The target is a DUF3088 domain-containing protein from Verrucomicrobiota.

Target sequence: MNRDHLYIIKSGFQHEGHGPYYCPGCAEMVGLLEFYPELKEHVEIHWVDFARPRPELVELLGAENQSCPVLVLAAAPANLPSGLIIHSAHGRSFIEGTREIGLYLAHVRGTGRPFPP

Starting antibody Fv, numbered sequentially along each chain (H: heavy, L: light; target residues carry no prefix): VH: DVQLQESGPSLVKPSQTLSLTCSVTGDSISSGSGSWIRKFPGNRLEYMGYVDRHDYTLYNPSLKSRISITRDTSKNQYYLDLNSVTTEDTATYYCANADLDYWGQGTLVTVSA VL: DIVLTQSPATLSVTPGNSVSLSCRASQSVKRFLHWYQQKSHESPRLLIKFASRLASGIPSRFSGSGSGTDFTLSINSVETEDFGMYFCQQLKGSTITFGGGTKLEIK

Predicted complex (target, then binder):
Amino acid sequence: MNRDHLYIIKSGFQHEGHGPYYCPGCAEMVGLLEFYPELKEHVEIHWVDFARPRPELVELLGAENQSCPVLVLAAAPANLPSGLIIHSAHGRSFIEGTREIGLYLAHVRGTGRPFPP
Amino acid sequence: DVQLQESGPSLVKPSQTLSLTCSVTGDSISSGSGSWIRKFPGNRLEYMGYVDRHDYTLYNPSLKSRISITRDTSKNQYYLDLNSVTTEDTATYYCANADLDYWGQGTLVTVSA
Amino acid sequence: DIVLTQSPATLSVTPGNSVSLSCRASQSVKRFLHWYQQKSHESPRLLIKFASRLASGIPSRFSGSGSGTDFTLSINSVETEDFGMYFCQQLKGSTITFGGGTKLEIK
């Protein structure tokens, strides 16, 4: 696997009879890739449905790890910023959350950082 | 080793709420998910729903108006509440992890007047 | 909901012989199908995940095959401890469902 795999939720979904919705964190990840198109040499996008189970993630990370956005790493990283949590499941390393993924990509790929909260 | 154990009443009257507890040992549920499954007389299995580590719940639509699945990480327990039961809710109830690869032993609940 | 139809309902076999159990889905579930064994007075036990992956601790005489709508669980050289119920389960659809089961019994 030569690239990290970014899983994001397809827009336009229904929830409890209401919609259409989109995932704001996932939309932000799409925007990041638009700002830094060179990331596509290192990051592959995978679109999943909102409804659970999300079987591709269940197969890859287990049923406990179905949140999106999630970045599944091609290789275990070294020398990460303090406070950035790398999760591990099914022999794979991954980063959960929009801000956390942005901080990781800034560190390893040299993009701009997410603006401080 | 992770172990799951169901507990609660074995007999519930119609129209009452069935309340079951799943006690987990050998690991913390703070990072896990818990599922409930039931097996009717005649060997039919029904997935009831689950709660994940972010307290997101997923319920079988056939039960949505009557079911609640919750957890208490300080007690390391998952809970099932099923409201307004009828005799058709008589089944063996299992808790399991979300991958359905670790199951409790099951507890038979009979709904009878 | 995706309906899983298992056949046969009951299968009688002499220990040492091999068998195949069928699970058919009402629409494609791709590879997102699991197989479980349940013996009398026991909880279900995961045998095969994602159509063909052997679960941890399961003997190699069990194997799974298929994708899409047609799936098979095979047991080579059935042992006496293999008798019981077998269920398929899918996780492709928005609601997890199980098949009606196949009972494997001694001939």

All structures and outcomes here come from computation, and none reflects a measured affinity.

The first mutant combines H:N97E, L:R53E and L:G93Y on the starting design, the initial template. L:R53 in CDR-L2 forms a salt bridge with E59, while H:N97 and L:G93 only graze E64 and P53, respectively. The combination is predicted to impair binding. Neither new glutamate holds a contact, and L:Y93 remains marginal. The lost salt bridge and the added negative charge near an acidic surface are plausible causes.

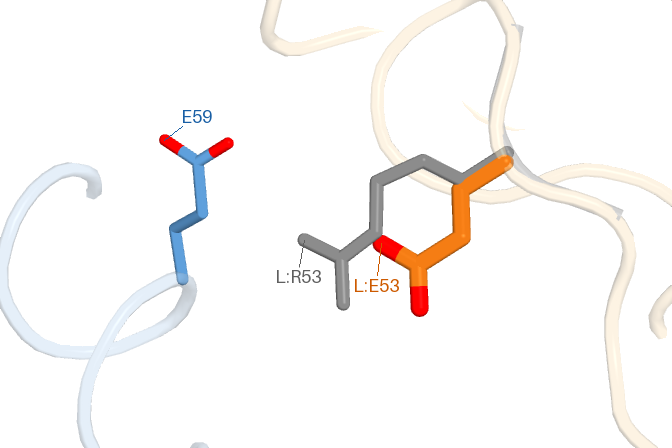
L:R53E beside E59, with the old side chain in gray, the new one in orange and target residues in blue. Here and below, any dashes link polar atoms that lie close in one sampled model; some don't hold up in repeat predictions, and the text doesn't count them.

H:A98E and L:F32S alter a CDR-H3 alanine resting against A63 and a CDR-L1 ring covering P55 and E56. The pair is expected to hurt badly. The mutant cannot be placed reliably on the target, so its contacts are unknown. Serine gives up most of the ring's surface, and glutamate may be unwelcome near E64.

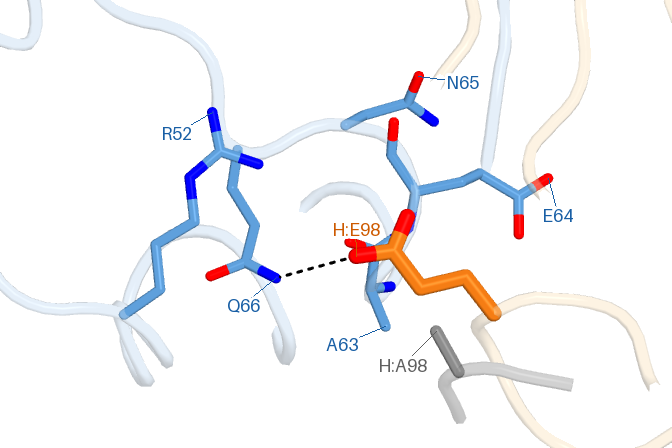
H:A98E with R52, A63, E64, N65 and Q66.

L:R31 in CDR-L1 lies against E59 and pairs with its charge, and L:I96 in CDR-L3 contacts P53. Introducing L:R31F and L:I96V is predicted to be very harmful. Both new residues keep their partners, but phenylalanine offers the carboxylate no salt bridge or hydrogen bond, and the shorter valine may fit P53 less snugly.

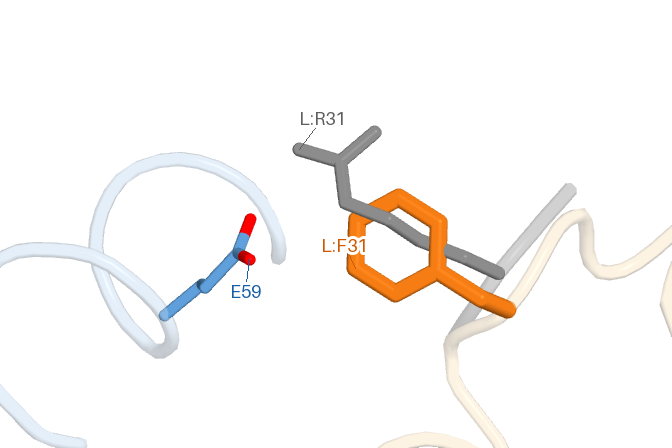
L:R31F next to E59.

The next mutant carries H:R53K and L:L91K. H:R53 in CDR-H2 hydrogen-bonds to N65 and the E64 backbone and forms a salt bridge with E96, while L:L91 in CDR-L3 sits against P53 and V58. Binding is predicted to suffer greatly, and no dependable complex emerges. Lysine may be unable to reproduce arginine's spread of hydrogen bonds, and at L:91 it brings charge to a nonpolar patch.

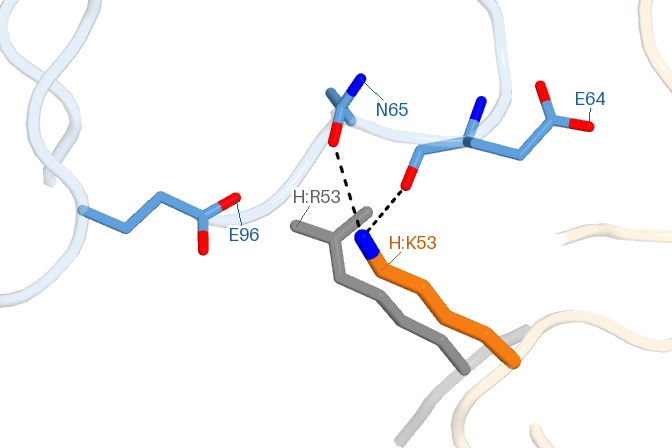
H:R53K with E64, N65 and E96.

H:S33N, H:R53P and L:F50R replace a CDR-H1 serine that brushes E64, the same CDR-H2 arginine, and a CDR-L2 ring lying over V58 and E59. Together they are expected to hurt severely. The binding geometry is again unresolved. Proline cannot donate hydrogen bonds and may distort the loop, and arginine is probably a poor cover for V58.

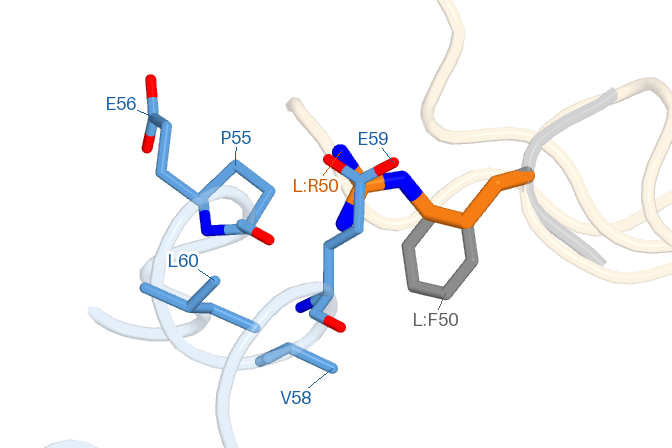
L:F50R, laid onto the earlier design's pose, with P55, E56, V58, E59 and L60.

L:R31H changes a salt-bridge partner of E59, and L:K92G removes a CDR-L3 side chain that hardly reaches P55. This mutant is predicted to improve binding and becomes the template. L:H31 stays against E59 and hydrogen-bonds to it, while L:G92 remains peripheral. Given the phenylalanine result, L:31 may need a polar partner for E59 more than a full charge. Glycine could also relax the loop, so the gain belongs to the pair.

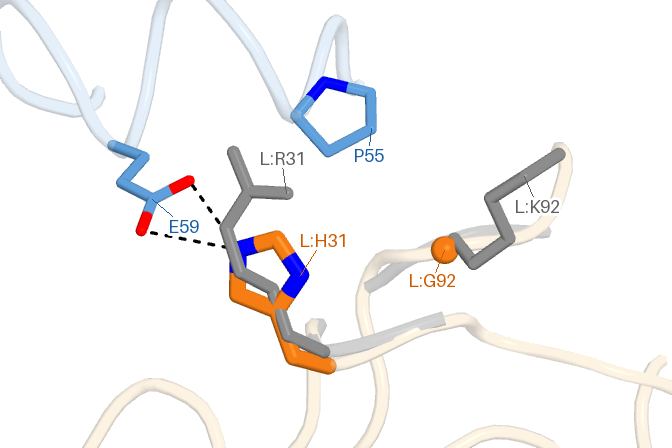
L:R31H and L:K92G with P55 and E59.

On this template, H:R53Y and L:L91I alter the arginine linking E64, N65 and E96 and the leucine now touching P53, P55 and V58. The mutations are predicted to be harmful. L:I91 preserves the leucine's contacts, whereas H:Y53 hydrogen-bonds only to E96. Losing the hold on the E64–N65 loop and the charge pairing is the likelier cause.

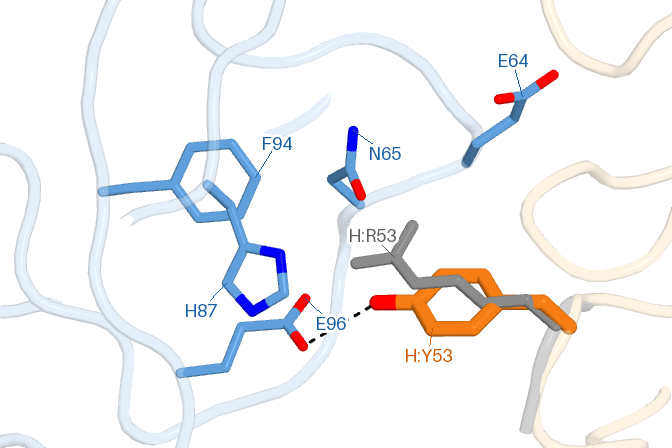
H:R53Y with E64, N65, H87, F94 and E96.

L:F32L and L:R53I remove the ring on P55 and E56 and the arginine paired with E59. A large loss of binding is predicted. L:L32 reaches only P55, and L:I53 disengages. Elsewhere, the links from H:R53 to the E64 backbone, H:L58 to R52 and L:L91 to P55 disappear, although H:H54 gains E96 and H:A98 gains E64. A looser grip on the target's P55–E59 helix may shift the whole interface.

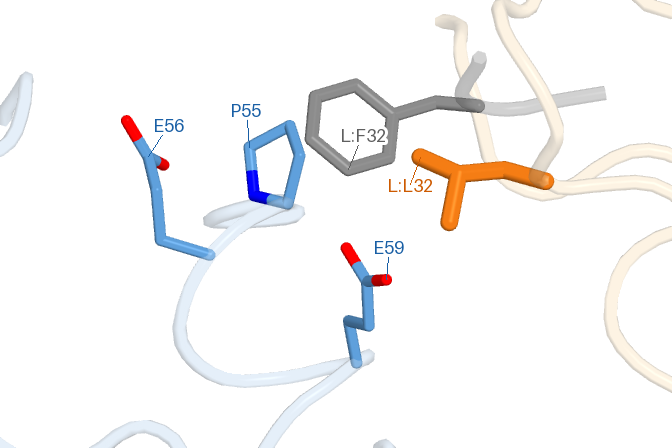
L:F32L with P55, E56 and E59.

H:Y56 in CDR-H2 rests against R52, and L:K30 in CDR-L1 makes slight contact with E56. The mutant with H:Y56E and L:K30R is predicted to be harmless but no better, so the template stays. H:E56 forms a salt bridge with R52, L:R30 forms one with E56, and H:H54 hydrogen-bonds to E96. These bonds may only repay the lost tyrosine contact and the cost of shedding water.

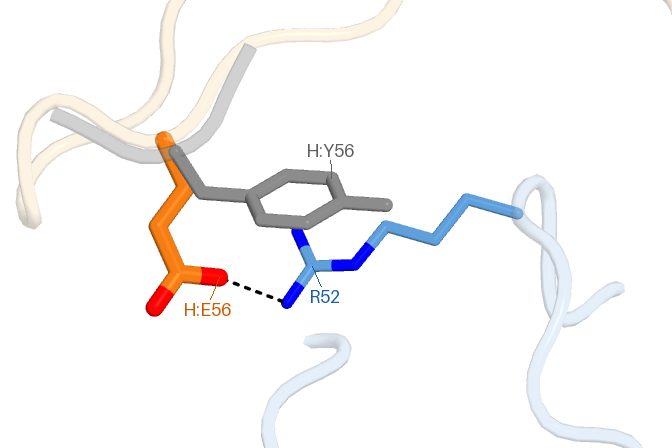
H:Y56E beside R52.

L:K30R appears again, with L:F50I and L:G92E. L:K30 and L:G92 only skim E56 and P55, whereas L:F50 covers V58 and E59. The set is expected to hurt considerably. L:R30 again pairs with E56 and L:E92 stays marginal, but L:I50 loses V58. Since L:K30R was tolerated in the previous mutant, suspicion falls on the lost ring or the extra acid near the acidic helix.

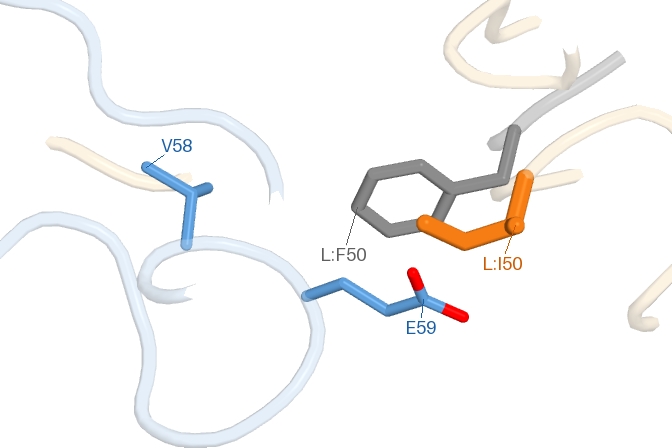
L:F50I with V58 and E59.

H:D99N and L:I96F change a CDR-H3 aspartate, which lies against G62 and A63 and hydrogen-bonds to the A63 backbone, and the isoleucine on P53. They are predicted to impair binding strongly. Yet H:N99 keeps those contacts and adds a hydrogen bond to E64, L:F96 still meets P53, and H:H54 gains a bond to E96. The contacts do not explain the result.

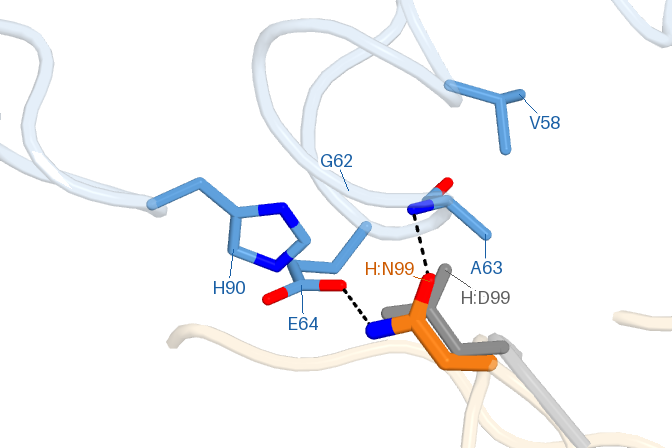
H:D99N with V58, G62, A63, E64 and H90.

Another mutant combines H:Y50F, H:D99L and L:F32L. H:Y50 in CDR-H2 hydrogen-bonds to R52 and Q66, H:D99 holds G62 and A63, and L:F32 covers P55 and E56. The prediction is a severe loss of binding, with no trustworthy placement on the target. Stripping polar groups from the heavy chain while shrinking the light-chain ring probably weakens both halves of the interface.

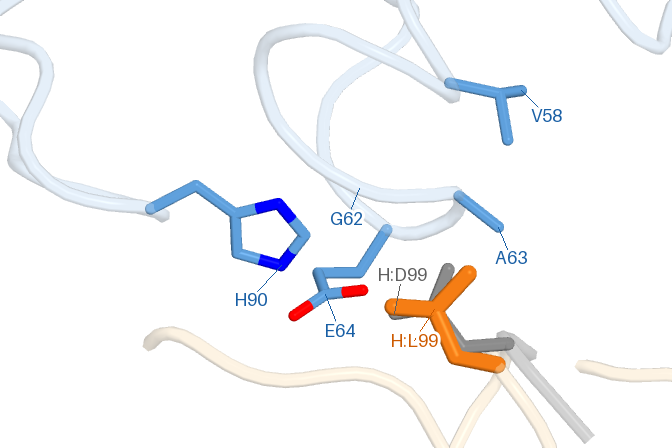
H:D99L with V58, G62, A63, E64 and H90.

H:Y50F, which deletes the hydroxyl serving R52 and Q66, is next paired with L:G93L at the fringe of P53. This is expected to hurt. H:F50 retains only a faint contact with R52, and L:L93 gains nothing. The missing hydrogen bonds are the simplest explanation, although replacing the glycine may also strain CDR-L3.

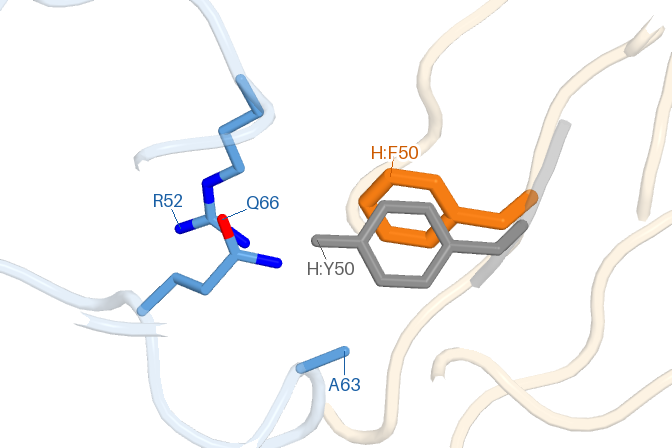
H:Y50F with R52, A63 and Q66.

L:K30A, L:F32I and L:G93K replace the lysine near E56, the ring on P55 and E56, and the glycine near P53. The mutant is predicted to bind far more weakly, and its position on the target is uncertain. Of the three original residues, only L:F32 makes substantial contact, which makes it the leading suspect.

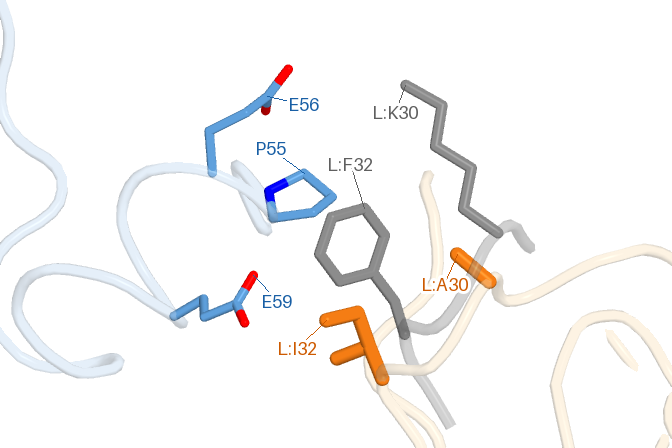
L:F32I and L:K30A with P55, E56 and E59.

H:S30T, H:H54K and L:S94G all affect the periphery. H:S30 in CDR-H1 has no stable partner, H:H54 in CDR-H2 grazes S67 and E96, and L:S94 in CDR-L3 brushes R52 and P53. The set is expected to help and is carried forward as the template. H:K54 hydrogen-bonds to S67 and forms a salt bridge with E96, while H:T30 stays free and L:G94 only skirts P53. Lysine's reach and charge probably suit the acidic strand residue E96, though the mutation is not tested alone.

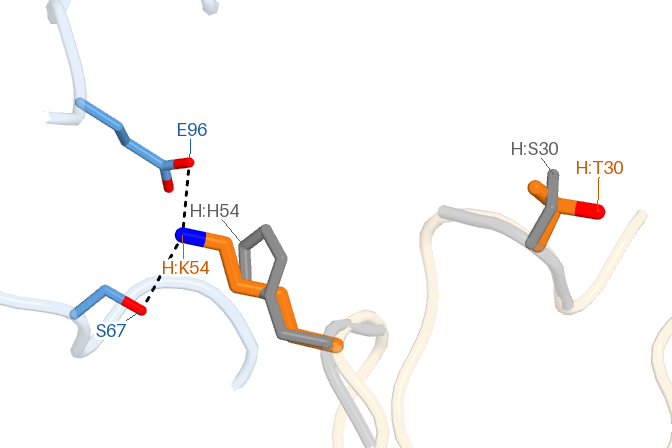
H:H54K and H:S30T with S67 and E96.

In this template H:Y56 touches R52 only lightly, and L:F32 spans P55, E56 and E59. H:Y56R with L:F32I is predicted to be highly harmful. H:R56 puts a positive charge beside R52, and L:I32 keeps only P55. H:Y50 also loses its bond to R52, and H:D99 no longer rests against G62 and A63. Repulsion and reduced coverage of the helix probably compound each other.

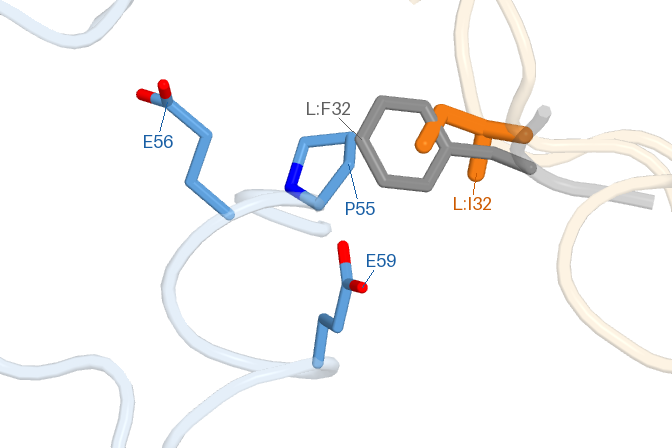
L:F32I with P55, E56 and E59.

H:I29K changes a CDR-H1 residue with no lasting target contact, and H:A98V enlarges the alanine against A63. The pair is predicted to improve binding, making this mutant the template. H:V98 touches both A63 and E64, while H:K29 has no partner. E64 gains hydrogen bonds from H:S33 and the H:R53 backbone, and now lies near the like charge of H:D52 instead of H:D99. The H:Y50 bond to R52 and a salt bridge from H:K64 to E16 are lost. Valine may seat the E64 loop better, though H:K29 could contribute indirectly.

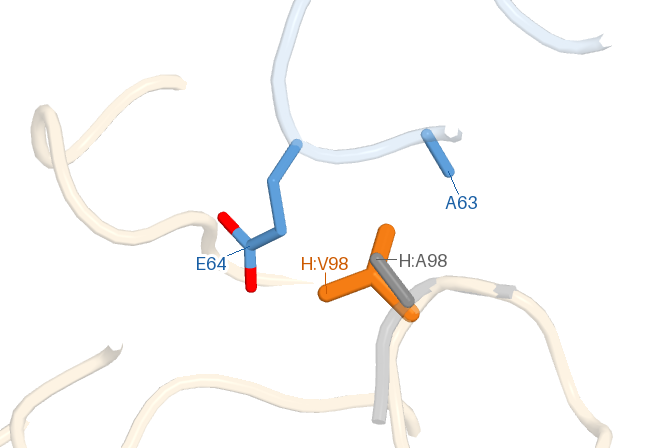
H:A98V with A63 and E64.

H:S33H, L:F32K and L:F50Y alter the serine now bonded to E64, the ring spanning P55, E56 and E59, and the ring over V58 and E59. They are expected to hurt greatly. H:H33 keeps the bond and leans against E64, and L:K32 touches P55 and forms a salt bridge with E59. However, L:K32 loses E56 and L:Y50 loses V58. The L:K30 salt bridge to E56 and the bond from the H:R53 backbone to E64 also vanish, as does the close approach of H:D52 to E64. A new charge pair apparently cannot make up for poorer coverage of the helix.

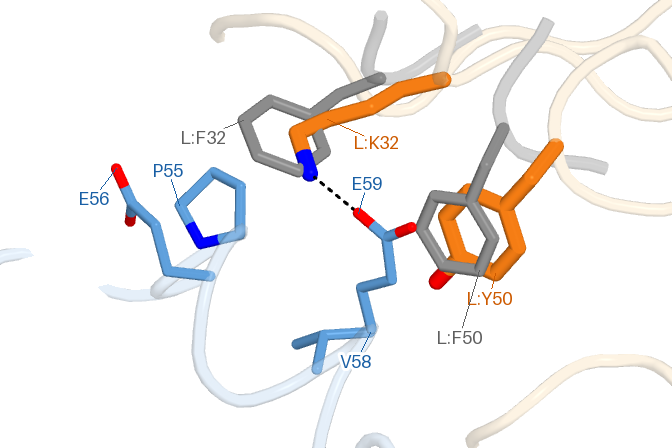
L:F32K and L:F50Y with P55, E56, V58 and E59.

The best design carries L:R31H, L:K92G, H:S30T, H:H54K, L:S94G, H:I29K and H:A98V. It is predicted to bind far better than the starting design, and its interface is modelled with confidence.

Final sequence: VH: DVQLQESGPSLVKPSQTLSLTCSVTGDSKTSGSGSWIRKFPGNRLEYMGYVDRKDYTLYNPSLKSRISITRDTSKNQYYLDLNSVTTEDTATYYCANVDLDYWGQGTLVTVSA VL: DIVLTQSPATLSVTPGNSVSLSCRASQSVKHFLHWYQQKSHESPRLLIKFASRLASGIPSRFSGSGSGTDFTLSINSVETEDFGMYFCQQLGGGTITFGGGTKLEIK

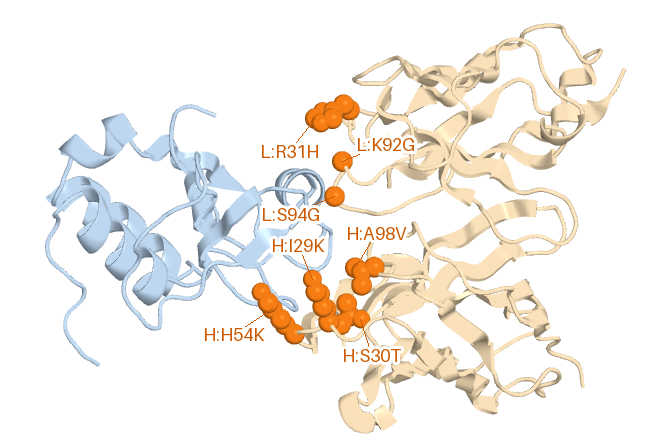
The final complex, with the target in pale blue, the binder in pale orange and side chains that differ from the start as orange spheres.

On the target's P55–E59 helix, the predictions favor nonpolar cover bordered by polar partners for the glutamates. Phenylalanine is preferred at L:32 and L:50: every mutant replacing either fares far worse, although always alongside other mutations. L:L91 covers P55 and V58, and L:I96 meets the neighboring P53. E59 is served by the hydrogen-bonding L:H31 and the positive L:R53, and E56 by a basic residue at L:30.

On the G62–S67 loop and E96, the predictions favor hydrogen bonding and a close fit. H:R53 holds E64 and N65, H:K54 links S67 and E96, H:Y50 offers a hydroxyl to Q66, and H:D99 binds the A63 backbone. The compact H:T30, H:S33 and H:V98 surround E64. R52 takes a salt bridge from H:D52 and contact from H:Y56 and H:L58, with glutamate apparently tolerated at H:56.

The predictions argue against losing the light-chain rings, H:R53 or the H:Y50 hydroxyl, and against adding acids near E59 and E64 or positive charge beside R52. Larger residues at L:93 show no benefit, and extra salt bridges or hydrogen bonds do not by themselves predict stronger binding.